# Sequence changes in a minibinder modelled against an ester cyclase

The target was an ester cyclase from Alphaproteobacteria.

Target sequence: MQFPLLTTVMMIACAAAPASASPRAQEVPKAVVQGFLDTVRTGRDPDAAARYFAPQVLAHQMTSEGQTTVVRTPQDYAAHIREFLATYGQFSLEVADVIADGDRVFVWWRQHGHHVGPVNGEHPTGAPLTSIAAAVYLVRSGRITEYWILEDRKGLDIQLQRLAEQSPIPTHP

Starting minibinder sequence: MTRAELEELLKYLIDNPSAFNKLVLPASDVKGLMDLAKEKMKAIEEASGGNMSDADRAEYDKTKDILNKASRAYMAH

Modelled complex:
């Protein structure tokens, strides 16, 4: 058996044309992530995760000390968003930008909510909380399969610390 | 994972905390690990009667470190 030696360069007949590569290649992943943000990540319809997620999704948290990874199913993600609703109540998701390049979609947002549920077992304060995050979503076959998220955790920690310092420490029931 | 498997994992991670970043676990198992860490911290507090030995405090702090790592990973949303 012989594979031809790959020294033969095939002449490329259409060097220019598909540089107008289908807007569909960028629009499908972007539309998937926009739909996910609008319905699932906002908390409007957590069960819609089944439409936007693959059966298993790798969720990466990026930090300067390394990356951690959690596997989520659509059901696990829906439950996770319900936990957010319990923590923050109704919240708004201000999406600042959505940029697609092939199968990858970059997003960043501000989330505006309130401290209405326990966070790490701490007493809720009712005070406003804002978090900022950026993420890259990987879309395969019309579904999110993987994402990398970076959060301004220091900014959130500062807000929580200030709220704890402002709260009276119970000295008696 | 079963509760017994998660208990063994927690014990291992307490002694090997850098290993957490190498794990890829379902979200439900990460939450189970968080729950077990909280239970262990509470058990140490109750057993010590509010007066932790140096060993109990070290175990408590190591367990809390794993709880924080797991919580951070779980919050990747």
């Amino acid at each position: 058996m012989q594979f031809p030696l790959l020294t033969t360069v095939m002449m490329i007949a259409c060097a220019a044309a598909p540089a107008s590569a289908s807007p569909r290649a960028q629009e499908v992943p972007k539309a998937v992530v926009q739909g996910f943000l609008d319905t699932v990540r906002t908390g409007r319809d957590p069960d819609a995760a089944a439409r936007y997620f693959a059966p298993q999704v790798l969720a990466h948290q990026m930090t300067s000390e390394g990356q951690t990874t959690v596997v989520r199913t659509p059901q696990d993600y829906a439950a996770h968003i319900r936990e957010f609703l319990a923590t923050y109540g109704q919240f708004s998701l201000e999406v600042a930008d959505v940029i697609a390049d092939g199968d990858r979609v970059f997003v960043w947002w501000r989330q505006h909510g309130h401290h209405v549920g326990p966070v790490n077992g701490e007493h809720p304060t009712g005070a406003p909380l804002t978090s900022i995050a950026a993420a890259v979503y990987l879309v395969r076959s019309g579904r999110i399969t993987e994402y990398w998220i970076l959060e301004d955790r220091k900014g959130l920690d500062i807000q929580l610390q200030r709220l704890a310092e402002q709260s009276p420490i119970p000295t008696h029931p | 994972m079963t509760r017994a498997e998660l208990e063994e994992l927690l014990k291992y991670l307490i002694d090997n905390p850098s290993a957490f970043n190498k794990l890829v676990l379902p979200a439900s198992d990460v939450k189970g690990l968080m729950d077990l860490a909280k239970e262990k911290m509470k058990a140490i507090e109750e057993a010590s009667g509010g007066n932790m030995s140096d060993a109990d405090r070290a175990e408590y702090d190591k367990t809390k470190d794993i709880l924080n790592k797991a919580s951070r990973a779980y919050m990747a949303h």

All structures and binding outcomes described here were predicted by computation, and none was measured.

## The target's strand and helical surfaces

The first candidate combined the binder mutations Ala27Ile, Val30Arg and Tyr74His, which were expected to weaken the complex greatly. In the starting design, binder Ala27 shared a backbone hydrogen bond with target Val71 and rested against target Asp76, while binder Val30 grazed target Val70. Binder Tyr74 hydrogen-bonded to the target's Arg72, His80 and Glu83. The candidate could not be placed reliably on the target, so its new contacts were unknown. The starting design remained the parent sequence, the best design so far and the basis for the next candidate.

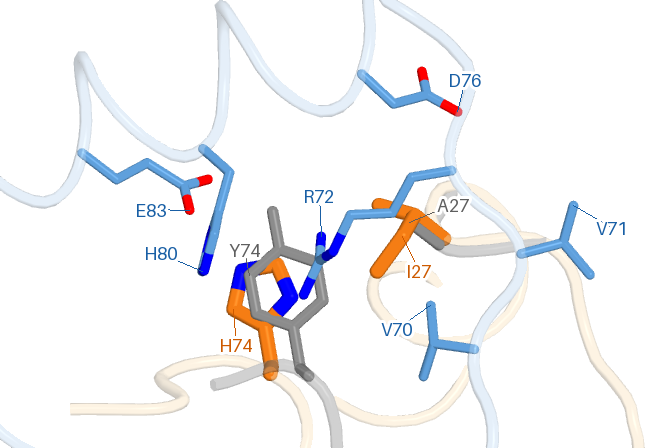
Ala27Ile and Tyr74His are overlaid on the starting pose near target Val71, Asp76, His80 and Glu83, with old side chains in gray, new ones in orange and target residues in blue. Dashes in these pictures mark polar contacts in a single prediction; the text counts only contacts that most of the models share.

With Val24Glu, Arg72Asn and His77Gly, binding was predicted to be better. Binder position 24 lay against target Thr69 before and after. On the binder's fourth helix, Arg72 had held a positive charge near target Arg153, whereas neutral Asn72 hydrogen-bonded to it, plausibly relieving repulsion. At the binder's C terminus, Gly77 gave up histidine's packing against the target's Arg41, His80 and Phe84, but kept backbone hydrogen bonds to target Arg41 and Tyr77 and added one to target Glu151. All three mutations entered the parent sequence, their separate contributions unresolved.

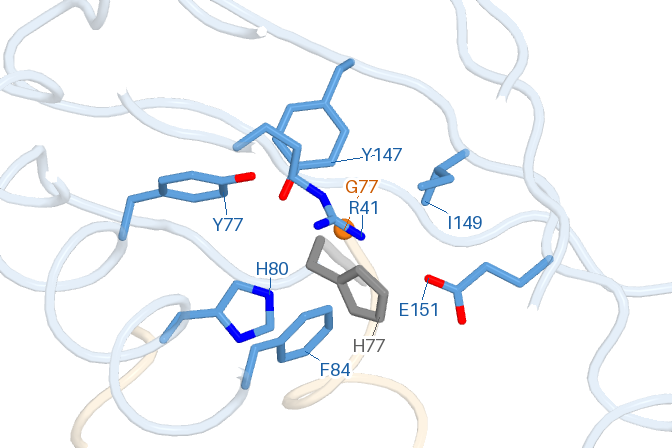
His77Gly is shown among target Arg41, Tyr77, His80, Phe84 and Glu151.

## The target's Glu65 loop and the binder's C terminus

With Asn21Glu and Leu23Val, predicted binding went down. Asn21, on the binder's second helix, had hydrogen-bonded to the backbone of target Glu65, while Glu21 only lay against target Gly66. Glutamate lacks asparagine's amide donor and adds negative charge beside an acidic residue, either of which may have mattered. Binder position 23 stayed in marginal contact with target Thr69. Neither mutation was kept.

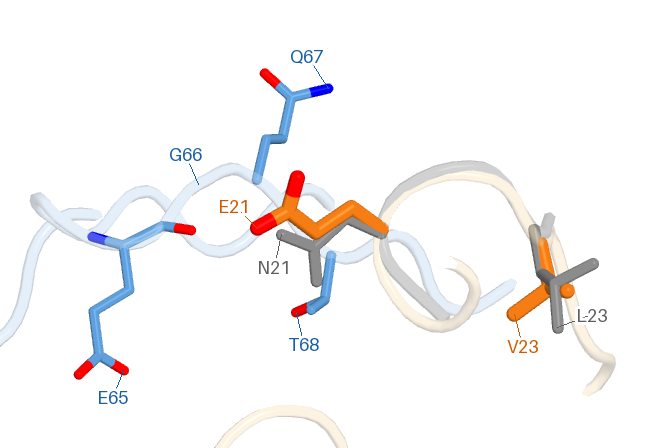
Asn21Glu and Leu23Val are shown beside target Glu65, Gly66, Gln67 and Thr68.

Ser18Leu and Lys38Arg were expected to strengthen the complex. Binder Ser18 had made no stable contact, but Leu18 reached from the second helix to target Glu65, perhaps covering the nonpolar stem of that side chain. Binder Asn21 shifted its hydrogen bonding from target Glu65 to the backbones of target Gly66 and Gln67. Position 38, on the binder's third helix, made no lasting contact in either form, so Leu18 was the likelier contributor, although it was not isolated. Both mutations joined the parent sequence.

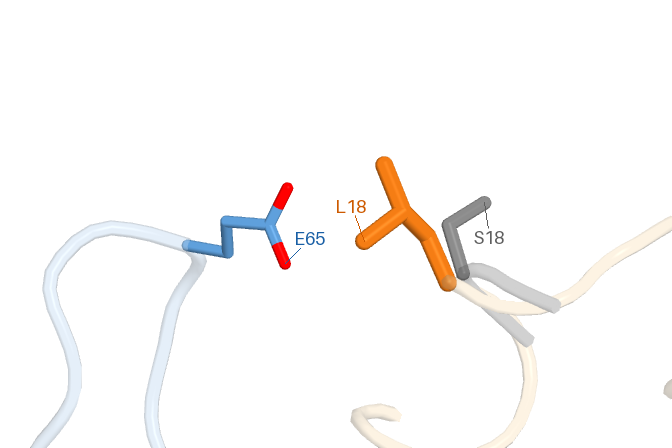
Ser18Leu is shown next to target Glu65.

When Leu18Met, Asn72Arg and Gly77Asn were made, modelled binding was poorer. Binder Met18 only brushed target Glu65, and the restored arginine lost the hydrogen bond to target Arg153, bonding through its backbone to target Gln61 instead. Binder Asn77 touched target His80 and Phe84 but lacked glycine's backbone bond to target Glu151. Any of these losses could have contributed, and the parent sequence was retained.

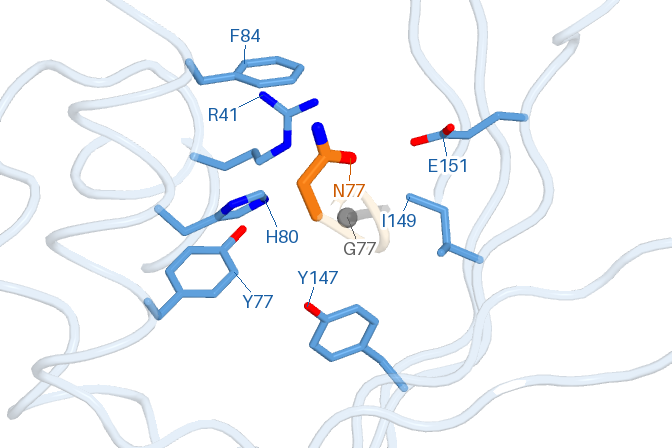
Gly77Asn is shown among target Arg41, Tyr77, His80, Phe84 and Glu151.

## Target Val70 and the site around Arg41

With Val30Gln alone, predicted binding fell steeply. Both side chains, projecting from the binder's third helix, lay against target Val70. The contact therefore survived while its chemistry changed: a longer, polar amide probably suited this nonpolar spot less well than compact valine, since shielding an amide from water is costly without a hydrogen-bond partner. Valine was kept.

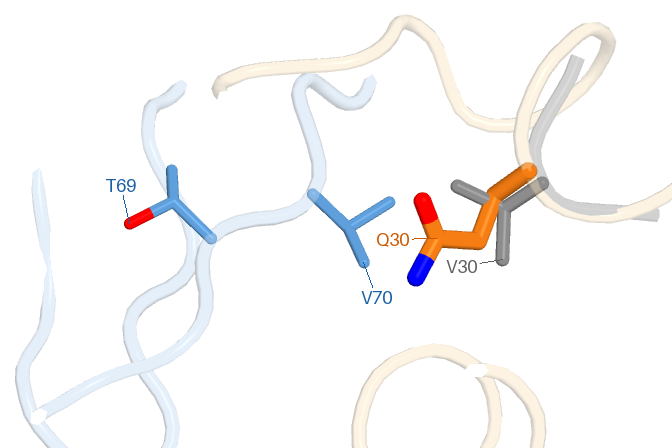
Val30Gln is shown beside target Thr69 and Val70.

Leu18Thr, Phe20Leu and Gly77Met were expected to leave the strength of the complex about unchanged. Binder Thr18 lost the contact with target Glu65, while Leu20 still met target Thr68, as phenylalanine had. Binder Met77 nestled against the target's Arg41, Ile81, Phe84 and Phe91, and its backbone bonded to target Tyr77 and Tyr147. The new packing may have offset the losses, or each mutation may have mattered little. The candidate was not adopted.

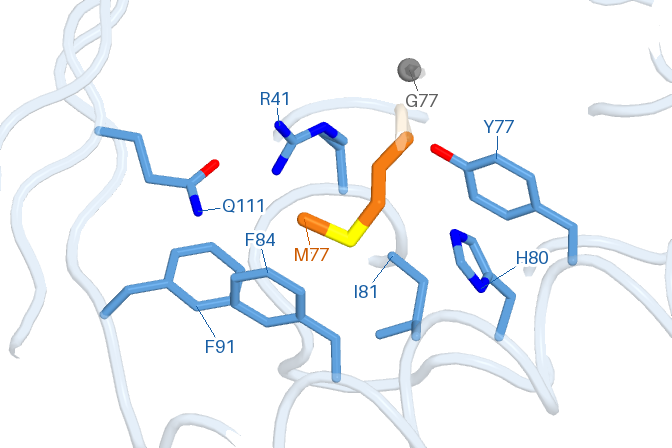
Gly77Met is shown among target Arg41, Tyr77, Ile81, Phe84 and Phe91.

When Pro26Val and Ala27Leu were made, binding was predicted to be far poorer. Binder position 26 still skimmed target Val70 and Val71. Binder Leu27 kept alanine's contacts with target Val71 and Asp76 and also reached Val70, so these contacts did not explain the decline. Possibly proline's rigid ring and alanine's small size helped shape the turn into the third helix, where the two backbones paired. Both mutations were discarded.

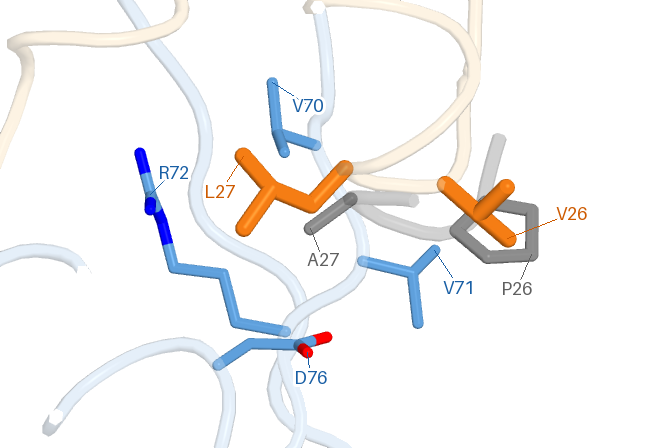
Ala27Leu and Pro26Val are shown near target Val70, Val71, Arg72 and Asp76.

With Leu18Asn, Glu24Asn and Gly77Glu, computed binding dropped sharply. Binder Asn18 no longer reached target Glu65, though Asn24 stayed against target Thr69. Binder Glu77 formed a salt bridge with target Arg41, but also pressed against the target's Phe84, Ile149 and Glu151. A carboxylate among nonpolar groups and beside another acid may have cost more than the salt bridge returned. Binder Val30 also lost its packing with target Val70. The parent sequence stood.

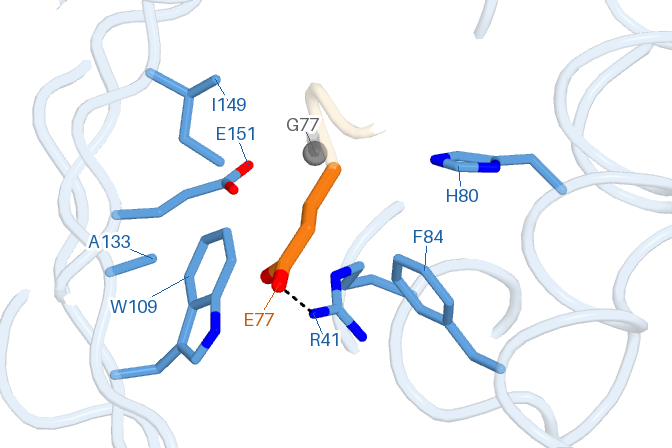
Gly77Glu is shown among target Arg41, Phe84, Ile149 and Glu151.

## Target Gln61 and the neighbouring strand

Glu24Leu, Lys31Arg and Ala76Arg were expected to weaken the complex substantially. Binder Leu24 extended its contact from target Thr69 to Val71, and Arg31 preserved lysine's salt bridge with target Glu83. Binder Arg76 still touched target Gln61, but lost alanine's backbone bond to target Arg72 and reached target Glu151 and Arg153. Repulsion from Arg153 was a plausible cause, although the mutation was not tested alone. None was carried forward.

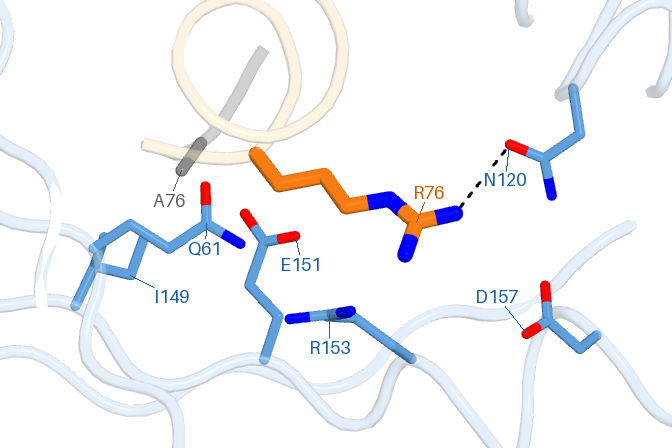
Ala76Arg is shown near target Gln61, Glu151 and Arg153.

When Pro26Ala and Ala73Val were made, modelled binding was much poorer. Binder position 26 remained at the fringe of target Val70 and Val71. On the binder's fourth helix, Ala73 had only grazed the target's Gln61, Thr68, Val70 and Arg72, whereas Val73 packed against the first three and made a backbone bond to the last. The branched side chain may have crowded a close approach, or the missing proline may have loosened the loop. The candidate was set aside.

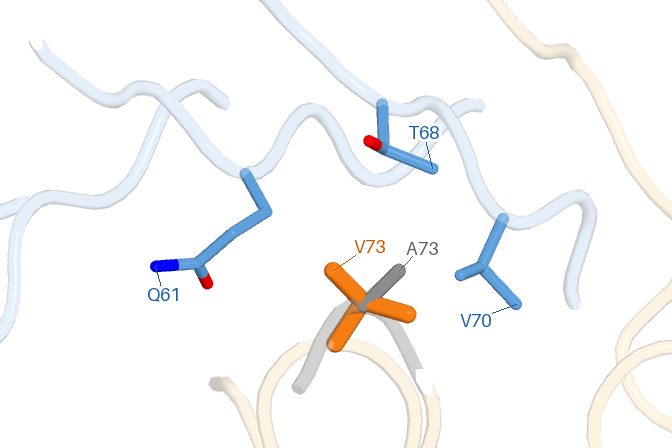
Ala73Val is shown beside target Gln61, Thr68 and Val70.

With Phe20Trp, Pro26Phe and Val30Ile, predicted binding went down markedly. Binder Trp20 added hydrogen bonding to the existing contact with target Thr68, Phe26 lay against target Gln56 and Val71, and Ile30 stayed on target Val70. Elsewhere, binder Leu18 lost target Glu65. The contacts did not readily account for so large a decline, although proline had again been removed. The parent sequence was unchanged.

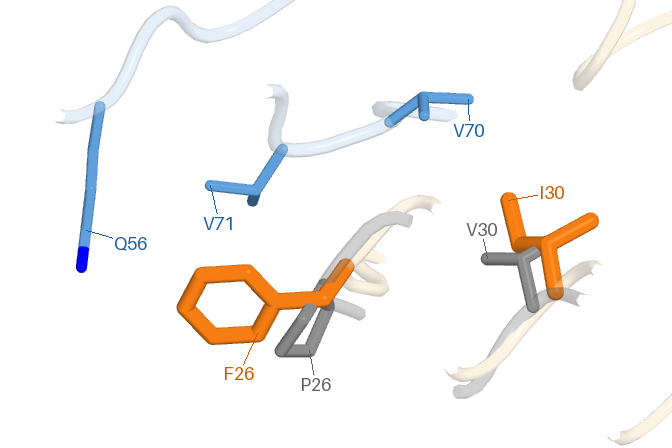
Pro26Phe and Val30Ile are shown near target Gln56, Val70 and Val71.

## The binder's second and fourth helices and Pro26 loop

Leu18Ala, Glu24Gln and Tyr74Gln were expected to weaken the complex greatly. Binder Ala18 fell short of target Glu65, while Gln24 remained on target Thr69. Binder Gln74 kept the backbone bond to target Arg72 but lost tyrosine's hydrogen bond and packing with target Glu83, perhaps because it lacked the ring's reach and flat surface. A salt bridge from binder Lys69 to target Glu65 also disappeared. These mutations were not kept.

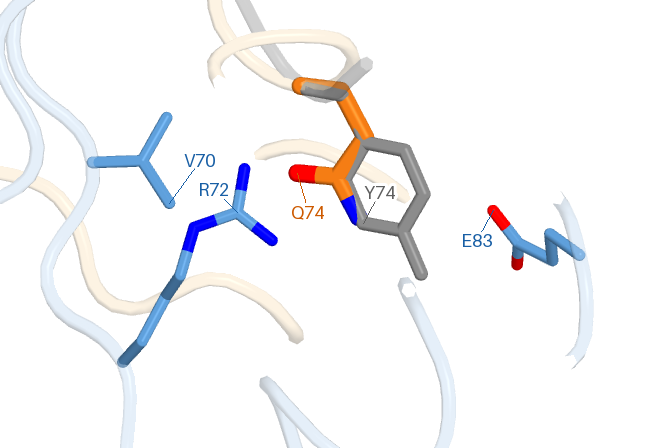
Tyr74Gln is shown near target Val70, Arg72 and Glu83.

When Leu18Phe and Asn72His were made, binding was predicted to be poorer. Binder Phe18 still touched target Glu65, and His72 kept the hydrogen bond and packing with target Arg153 while adding a bond to target Asn120. These contacts offered no clear explanation. Leucine and asparagine stayed in the parent sequence.

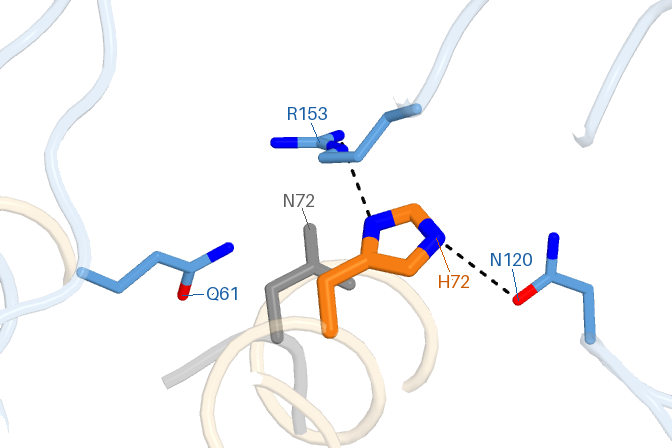
Asn72His is shown beside target Gln61, Asn120 and Arg153.

With Leu18Asp alone, modelled binding went down. Binder Asp18 lost leucine's packing against target Glu65, and the salt bridge from binder Lys69 to that residue was also lost. Because the threonine candidate had given up the same packing with no net penalty, placing an acid near Glu65 may have been part of the cost. Leucine was retained.

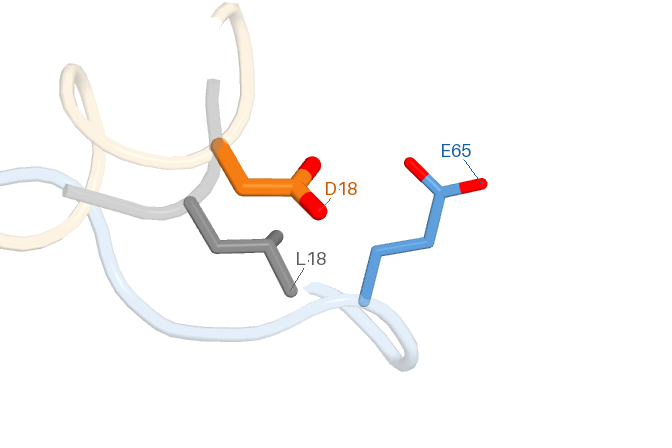
Leu18Asp is shown next to target Glu65.

Ala70Leu was expected to strengthen the complex. Neither side chain at this position on the binder's fourth helix made lasting contact with the target, so direct contacts did not explain the gain; better packing within the binder was one possibility. Binder Asn21 returned from target Gly66 and Gln67 to the backbone of target Glu65, and binder Lys69 lost its salt bridge. Both shifts had also appeared in less favored candidates, making them poor guides to outcome. Ala70Leu entered the parent sequence.

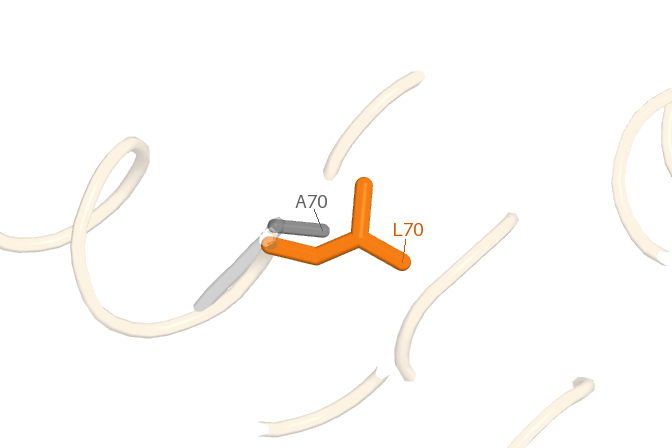
Ala70Leu is shown with no target residue close enough to be drawn.

When Pro26Leu and Ala73Met were made, binding was predicted to be far poorer. Both turned glancing contacts into closer ones, binder Leu26 with target Val71 and binder Met73 with target Thr68 and Val70. However, binder Val30 lost its packing with target Val70, and binder Tyr74 lost its hydrogen bond to target Glu83. The added bulk may have displaced these established interactions. Neither mutation was adopted.

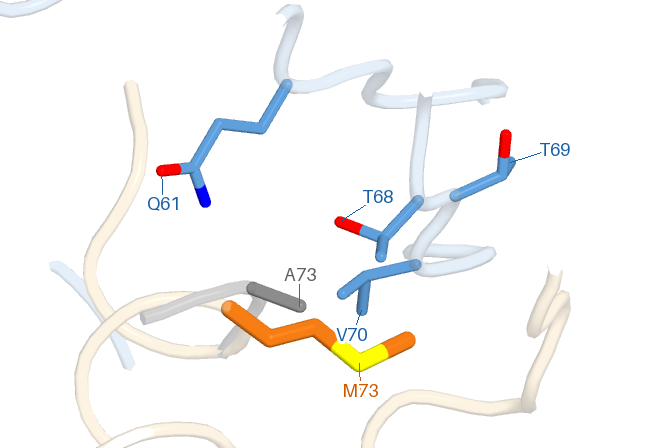
Ala73Met is shown beside target Gln61, Thr68, Thr69 and Val70.

## The whole interface

The best design carried Ser18Leu, Val24Glu, Lys38Arg, Ala70Leu, Arg72Asn and His77Gly. It was predicted to bind far better than the starting design, and its interface was modelled with confidence.

Final minibinder sequence: MTRAELEELLKYLIDNPLAFNKLELPASDVKGLMDLAREKMKAIEEASGGNMSDADRAEYDKTKDILNKLSNAYMAG

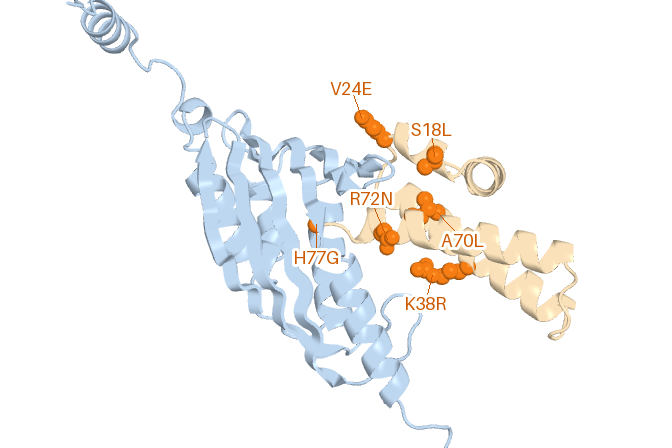
The final complex is shown with the target in pale blue, the binder in pale orange and side chains that differ from the start as orange spheres.

Along the target's strand, the predictions favored a binder that paired the backbones of Leu25 and Ala27 with target Val71 and set compact, nonpolar Val30 against target Val70, with Phe20 and Glu24 covering target Thr68 and Thr69. At target Glu65, they favored leucine at binder position 18 and a neutral hydrogen-bond donor at 21. Target Glu83 was met by a positive side chain at binder position 31 and tyrosine at 74, and target Phe84 by nonpolar Met75. Neutral Asn72 suited target Arg153, and the binder's small terminal Ala76 and Gly77 hydrogen-bonded through their backbones, although methionine at 77 was tolerated in one combination. Leucine was preferred at binder position 70 despite making no stable target contact.

Single mutations argued directly against glutamine at binder position 30 and aspartate at 18. Less certainly, because the mutations came in groups, the predictions disfavored arginine at binder position 72 or 76, glutamate at 21 or 77, replacement of Pro26 or Tyr74, and enlargement of Ala27 or Ala73. Larger side chains often added contacts while predicted binding fell, so the models favored keeping residues small where the chains already lay close.